Minibinder variants against an ABC transporter substrate-binding protein

The target was an ABC transporter substrate-binding protein, with the sequence: MRPNRLPMLCLLAVFIAGPTHAERILAVTESSSYTYLENGKVSGPATRVVEATLQKAGLTDYEVTLYPWARAYDMALREPNVLIYVIARTPEREHLFKWVGKMDDTRPQFYKLADREDIHVGALEEASHYRVGVIRDDMRHQYLEQQGFERLVLSAQNSDSFRKLVNGQVDLLPLPEREARRLAVEANVDFSILQPVFSLDALSTQLYLAYSVSTSDAIVERTRQAFEQVRKALPAP

The starting minibinder had the sequence: GSLRLYLSLEEAKKLAEKLGLRAVKMEEYNVDYYSVVDEDGFEVAELYYGERLKTYVLDVYDKEWKKKFAGQ

In silico complex, binder last:
Amino acid sequence: MRPNRLPMLCLLAVFIAGPTHAERILAVTESSSYTYLENGKVSGPATRVVEATLQKAGLTDYEVTLYPWARAYDMALREPNVLIYVIARTPEREHLFKWVGKMDDTRPQFYKLADREDIHVGALEEASHYRVGVIRDDMRHQYLEQQGFERLVLSAQNSDSFRKLVNGQVDLLPLPEREARRLAVEANVDFSILQPVFSLDALSTQLYLAYSVSTSDAIVERTRQAFEQVRKALPAP
Amino acid sequence: GSLRLYLSLEEAKKLAEKLGLRAVKMEEYNVDYYSVVDEDGFEVAELYYGERLKTYVLDVYDKEWKKKFAGQ
């Protein structure tokens, strides 16, 4: 009986031929109700989906990093193998990324301080008369700028934009309720100090997982297939 | 359009202070990131470690401050 070493050689060849290439993935996003630091580690329901997806895809050489949105967005526009997540899919962005899959829906509303009884918004253009806090290069910034808003107050992150609302440095913030509630908790204020005044229906859209366009189609397709499996097995965040 | 400067962390902090700005470390990120603010607390630039560049980047995105930094 001759021991056949072909199975051992095939196993070694498969092991050596596997991910020995530098297929390092940089998964990036901003701090939000979907993803945040927890004891120095990136956590949150969107992060759990992303990590499960990358592991399922066999893309196990990855790092998850939180940046201000504009920085994460710039990385995903310019660098290969950048996976940005919790990104709004909009017509303006359609050709800027390779889209992997839908993570959630978002429904932003303009919020004011409840005691600002002088603020009324019955139509979008009426909001343009107020100071509106937006995050640099966020879809809300891009949209409102496109609509001709001239009183936009830019911030790097939502915590600073929220502080400006509370301090009276801006009049309105476009936020989904989920995020408005998180920001109130983080700022140690009661959510009742906030009041929604106008639904931004044009910005009711879908949040995605997406690669930079310079990322190989093979990596993108592996990730799409893995995401479909993970999505079927896990509840939406 | 932004203006990017590639400096050490300490050089970038000193440059900001020279111009009357303050680099504030932001704790919500798992990377070294500073918001560079004016005397009123408004963000005019960001300071972070560029992993692929292996150096700190001072990224000035405020239109007025781009001119002030460009004169340095």
């Amino acid at each position: 009986m001759r021991p056949n070493r072909l199975p051992m050689l095939c196993l070694l060849a498969v092991f050596i031929a596997g991910p020995t290439h530098a297929e390092r993935i940089l998964a990036v996003t901003e701090s939000s109700s979907y993803t945040y630091l927890e004891n120095g580690k990136v956590s949150g329901p969107a992060t759990r989906v992303v990590e499960a997806t990358l592991q399922k895809a066999g893309l196990t050489d990855y790092e998850v990093t939180l940046y201000p949105w504009a920085r994460a967005y710039d990385m995903a526009l310019r660098e290969p193998n950048v996976l940005i997540y919790v990104i709004a899919r909009t017509p303006e962005r359609e050709h800027l990324f390779k889209w992997v899959g839908k993570m959630d829906d978002t429904r932003p509303q303009f919020y004011k301080l409840a005691d600002r009884e002088d603020i009324h918004v019955g139509a979008l253009e009426e909001a343009s008369h107020y100071r509106v806090g937006v995050i640099r290069d966020d879809m809300r910034h891009q949209y409102l700028e496109q609509q001709g808003f001239e009183r936009l107050v830019l911030s790097a992150q939502n915590s600073d934009s929220f502080r400006k609302l509370v301090n009276g440095q801006v009049d309105l913030l476009p936020l989904p309720e989920r995020e408005a509630r998180r920001l109130a908790v983080e700022a140690n204020v009661d959510f009742s100090i906030l009041q929604p005044v106008f639904s931004l229906d044009a910005l009711s859209t879908q949040l995605y997982l997406a690669y930079s366009v310079s990322t190989s189609d093979a990596i993108v397709e592996r990730t799409r297939q893995a995401f479909e499996q993970v999505r079927k097995a896990l509840p939406a965040p | 359009g932004s203006l990017r400067l590639y400096l050490s962390l300490e050089e970038a902090k000193k440059l900001a202070e020279k111009l009357g700005l303050r680099a504030v470390k932001m704790e919500e990120y798992n990377v070294d990131y500073y918001s560079v603010v004016d005397e009123d607390g408004f963000e005019v630039a960001e300071l972070y470690y560029g992993e692929r560049l292996k150096t700190y980047v001072l990224d000035v995105y405020d239109k007025e401050w781009k001119k002030k930094f460009a004169g340095q």

Every structure and binding outcome described here was predicted computationally, and none was measured.

Step 1. With the binder edits E28V, Y33W and E46H, the modelled interface deteriorated sharply, and the starting design remained the parent sequence. V28 lost the glutamate's contact with target S31 and its hydrogen bond to target S159, while H46 gave up a salt bridge to target R136. W33 extended the tyrosine's packing on target P68 to Y67 and R71. The lost salt bridge was a plausible cause, although the edits were not tested separately.

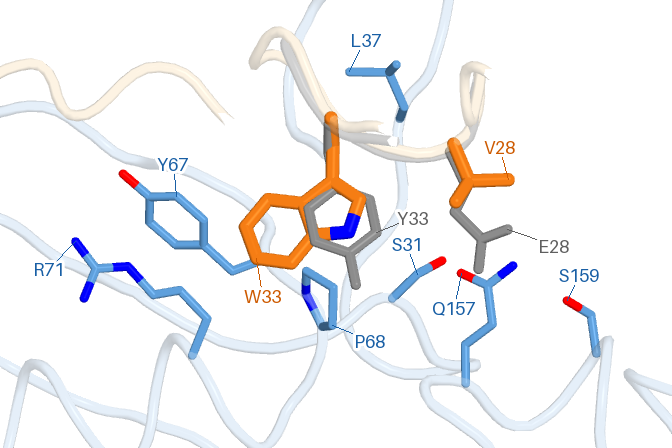
Binder edits E28V and Y33W near target S31, Y67, P68, R71 and S159, with old side chains in gray, new ones in orange and target residues in blue. Here and below, any dashes link polar atoms that lie close in one sampled model; only those that persist from model to model count as bonds in the text.

Step 2. The predicted effect of L7M and G50D was positive, and both were carried forward. Neither leucine nor methionine at binder position 7 made a lasting target contact. In the binder's fourth strand, D50 formed a salt bridge with target R71 where glycine had offered no side chain. This charge pairing probably contributed, though a role for M7 could not be excluded.

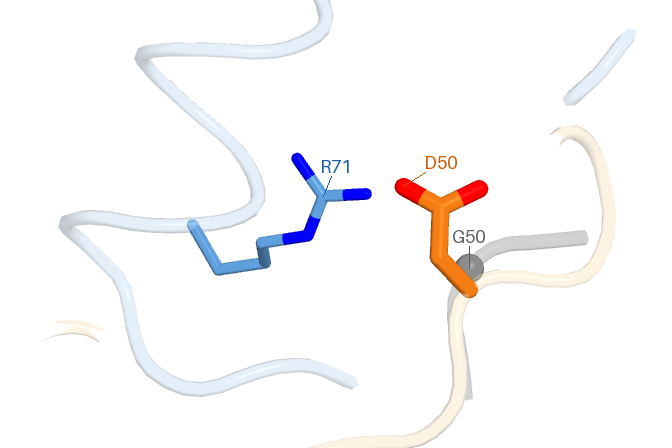
Binder edit G50D with target R71.

Step 3. Y29W gave much lower predicted affinity and was not kept. Both rings lay against target L66, Y67, P68 and Q157, but tryptophan lacked the tyrosine's hydrogen bond to Q157. Neighbouring binder residues E28 and N30 also lost contacts, with target S31 and S159 and with target V42 respectively. The site appeared to suit tyrosine's size and hydroxyl, and gains elsewhere, including a salt bridge from binder D59 to target R136, did not compensate.

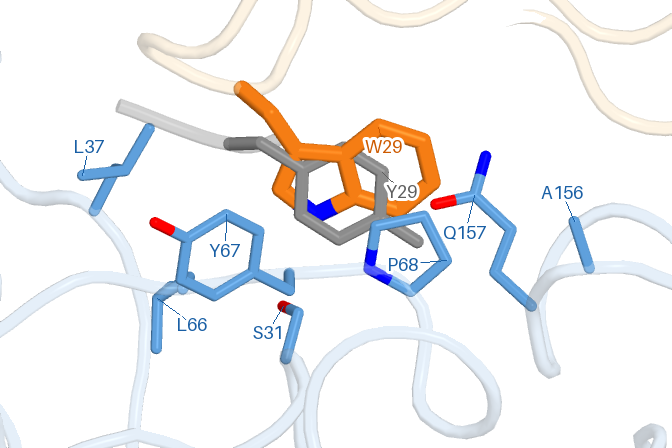
Binder edit Y29W among target L66, Y67, P68 and Q157.

Step 4. The modelled interface improved with E28S, which entered the parent sequence. Glutamate had rested against target S31 and Q157 and hydrogen-bonded to S159, whereas serine only grazed the surface. However, binder Y29 gained packing and a hydrogen bond with target E30, and binder M26 reached target P68. Removing the long, charged side chain may have let the loop settle more favorably.

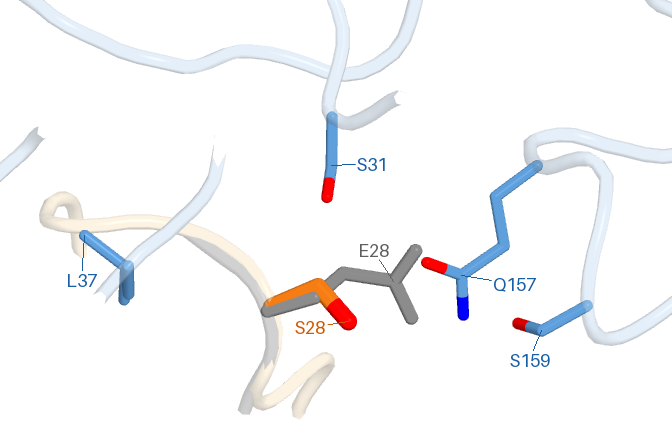
Binder edit E28S near target S31, L37, Q157 and S159.

Step 5. Predicted affinity was higher after S28Y, S35V and Y61F, and all three were retained. Y28 reached beyond the short serine to lie against E186 on a target helix. V35 lightly brushed target A156, where serine had made no steady contact. F61 preserved the tyrosine's packing on target R136 and L154, suggesting that the hydroxyl was dispensable. Added nonpolar contact may have helped, but no single edit could be credited.

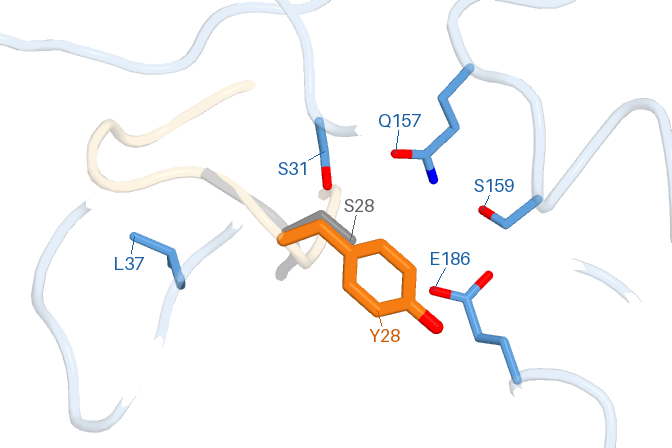
Binder edit S28Y with target S31, Q157, S159 and E186.

Step 6. E46L had a strongly negative predicted effect, so the parent sequence kept its glutamate. Leucine still touched target A156 and added contact with target P68, but could not form the salt bridge to target R136. Binder E43 also lost its pairing with target K164. Together with step 1, this suggested that nonpolar packing was a poor substitute for negative charge at this strand position.

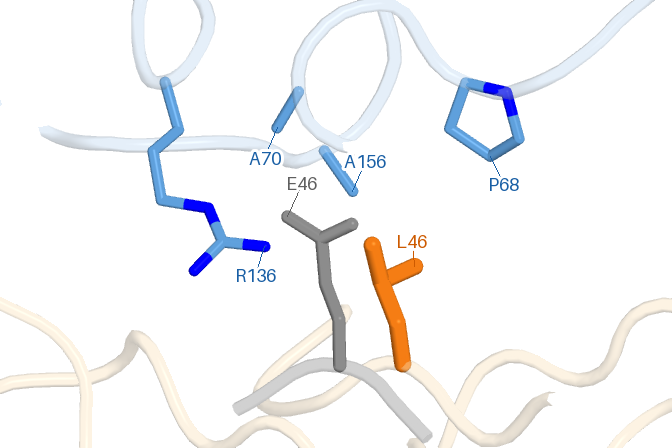
Binder edit E46L beside target P68, A70, R136 and A156.

Step 7. M26L improved the modelled interface and was adopted. In this binder loop, methionine had contacted target P68, A156 and Q157, while leucine kept only Q157. The contacts did not explain the gain, although a less flexible side chain can be easier to hold in place.

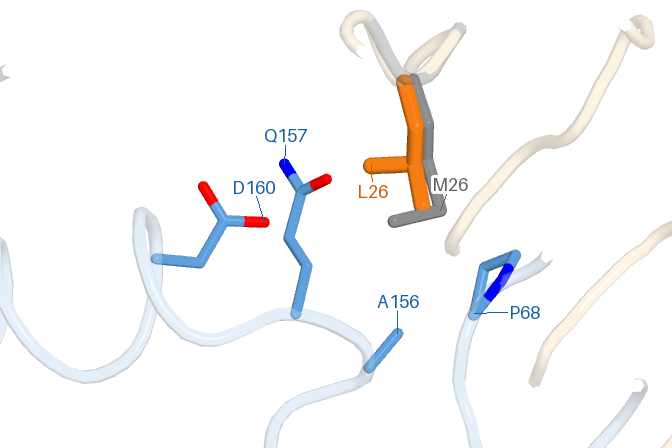
Binder edit M26L near target P68, A156, Q157 and D160.

Step 8. R52S and W65Y left predicted affinity about the same, and neither was kept. Binder R52 had lain along target E79, which serine scarcely reached. Position 65, in the binder's second helix, had no steady target contact with either ring. Binder Y29 also lost its interactions with target E30, so these and the R52 contact seemed to contribute little.

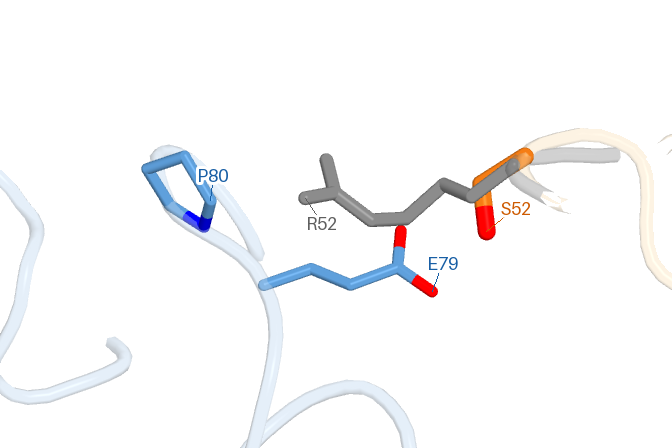
Binder edit R52S next to target E79 and P80.

Step 9. With E46Y, predicted affinity was lower, and the parent sequence stayed as it was. The ring packed against target R136 and A156, but the salt bridge to R136 disappeared, as did that between binder E43 and target K164. The penalty was smaller than with leucine, perhaps because tyrosine stayed against the arginine, yet an acid again appeared to be the better partner.

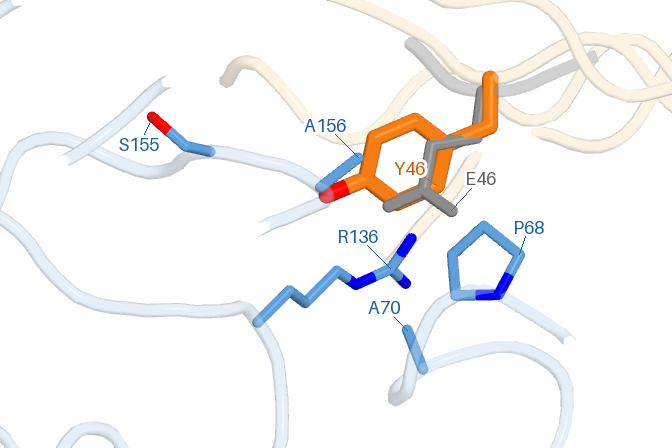
Binder edit E46Y with target P68, R136, S155 and A156.

Step 10. The pair Y33R and D40Y made the modelled interface deteriorate severely and was discarded. Binder Y33 had covered target P68 and R71, and the backbone of binder D40 had hydrogen-bonded to target Q169. The variant docked differently, with R33 at target V185 and N188 and Y40 at target R48 and P235. A positive charge beside target R71 may have disfavored the original placement, but either edit could have been responsible.

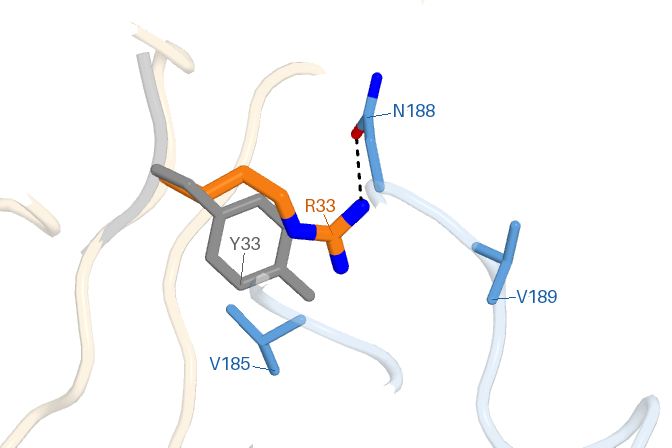
Binder edit Y33R near target V185, N188 and V189, with the old binder laid onto the new pose.

Step 11. Predicted affinity was far lower with V31M, F42W and F61E, none of which was retained. M31 exchanged target T65 for R71 while staying on Y67, and W42 kept target V153 and Q169 but lost K164. E61 gave up the ring's packing on target R136 and L154 and lay near the acidic target residues D137 and E145. The binder also shifted, separating its Y28 from target E186. Charge repulsion and added bulk were both possible causes.

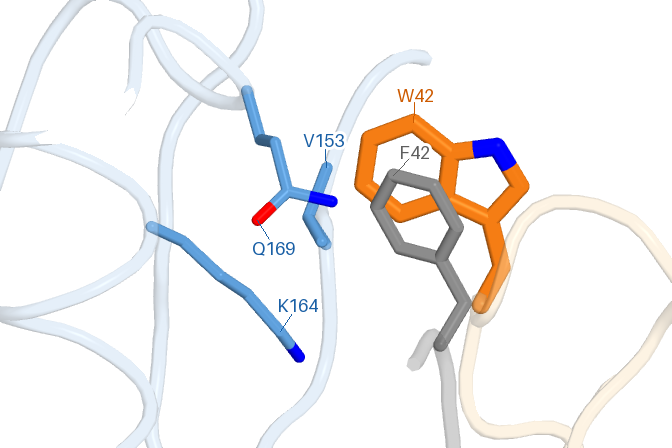
Binder edit F42W beside target V153, K164 and Q169.

Step 12. Together, Y28E, E39K and F61K had a negative predicted effect and were set aside. E28 hydrogen-bonded to target Q157 and S159 but put an acid near target E186, where tyrosine had packed. K61 lost the ring's contact with target L154 and brought a positive charge close to target R136. Binder position 39 had no lasting contact before or after. Like-charge repulsion may have outweighed the new hydrogen bonds.

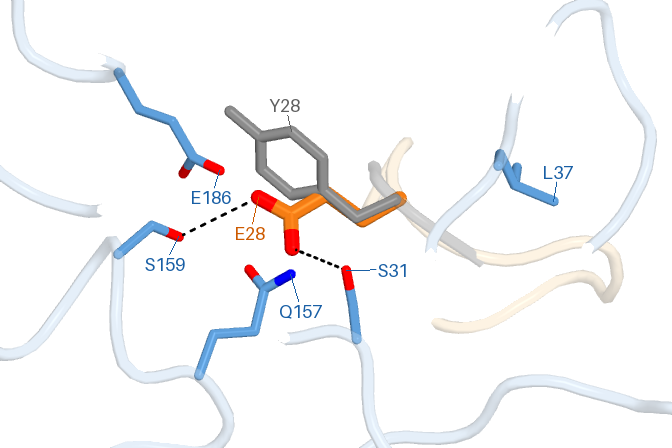
Binder edit Y28E with target Q157, S159 and E186.

Step 13. The modelled interface was essentially unchanged by R52A, and the parent sequence kept its arginine. Alanine made only marginal contact with target E79, and binder Y29 again parted from target E30. This agreement with step 8 suggested that a long side chain was unnecessary at this loop position.

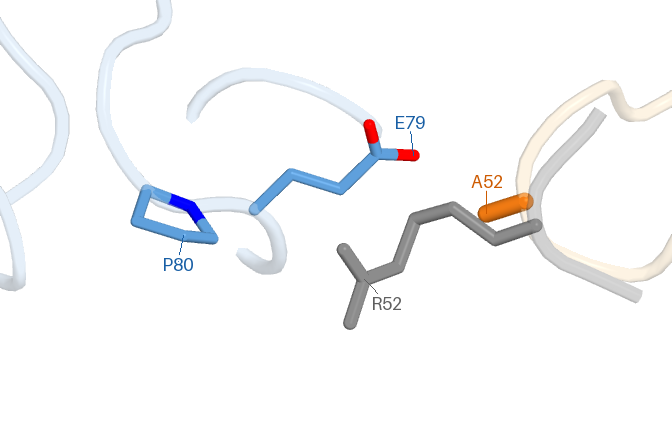
Binder edit R52A next to target E79 and P80.

Step 14. L26K with Y29W had a large negative predicted effect, and both were dropped. K26 traded leucine's contact with target Q157 for a salt bridge to target D160, but lay near the positive target R163. W29 gained contact with target A156 and a hydrogen bond to the backbone of target Y67, while losing those to target E30 and Q157. Binder N30 lost its bond to the backbone of target V64. As in step 3, tryptophan seemed to disturb the loop, though lysine may have added to the cost.

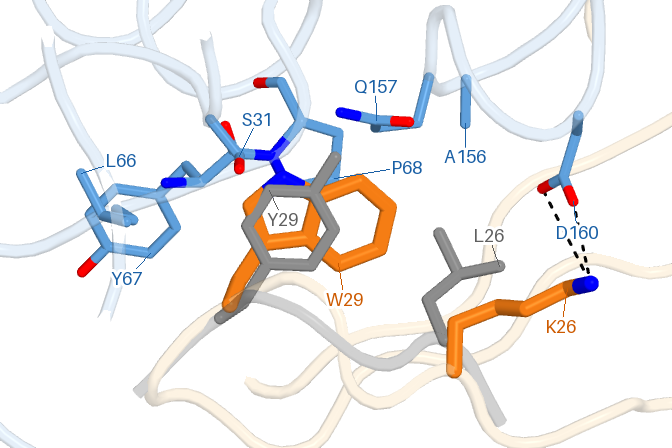
Binder edits Y29W and L26K near target Y67, P68, A156, Q157 and D160.

Step 15. After Y33F and F61L, the modelled interface deteriorated, and neither edit was carried forward. F33 matched the tyrosine's packing on target P68 and R71, whereas L61 touched target R136 but no longer L154. The salt bridges from binder R4 to target D74 and from binder E43 to target K164 also disappeared. Poorer coverage by leucine was one possible explanation, but the missing hydroxyl at binder position 33 could also have mattered.

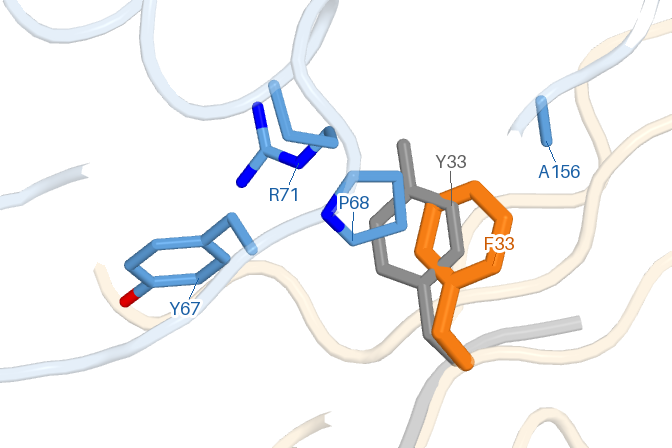
Binder edit Y33F beside target Y67, P68, R71 and A156.

Step 16. The predicted effect of D59E was neutral, and the parent sequence was retained. From the binder's fifth strand, either acid formed a salt bridge with target R136. The flexible arginine apparently accommodated the difference in length.

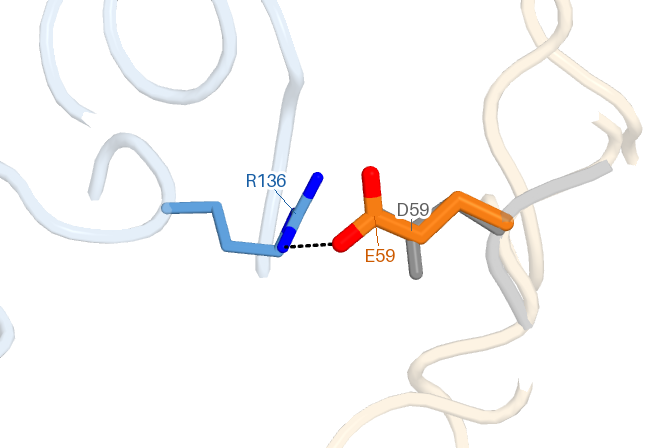
Binder edit D59E with target R136.

The highest-ranked variant came from step 7 and carried L7M, M26L, E28Y, S35V, G50D and Y61F relative to the start. Its modelled interface was much improved and was predicted with confidence. Its sequence was: GSLRLYMSLEEAKKLAEKLGLRAVKLEYYNVDYYVVVDEDGFEVAELYYDERLKTYVLDVFDKEWKKKFAGQ

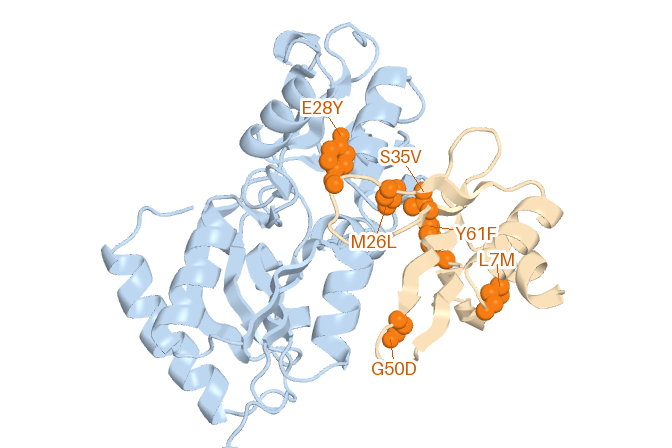
The whole final complex, with the target in pale blue, the binder in pale orange and side chains that differ from the start as orange spheres.

The predictions favored a binder loop fitted against the target segment from V64 to P68. Binder Y29 combined ring packing there with a hydrogen bond to target Q157, N30 bonded to the target backbone, and V31 and Y33 covered the adjoining surface. Leucine was preferred to methionine at binder position 26, and serine to glutamate at 28, where the best variant held tyrosine. Elsewhere, aromatic rings suited the models, with binder F42 against target V153, K164 and Q169, and binder F61 against target R136 and L154.

The predictions also favored acids facing the target's basic residues: most clearly binder E46 at target R136, along with either acid at binder position 59, binder D50 at target R71 and binder E43 at target K164. Binder R4 paired with target D74, while binder position 52 tolerated small side chains. The models argued most directly against tryptophan at binder position 29 and removal of the acid at 46. On the weaker evidence of combined edits, they also disfavored lysine at 26, arginine at 33, and charged or nonaromatic side chains at 61.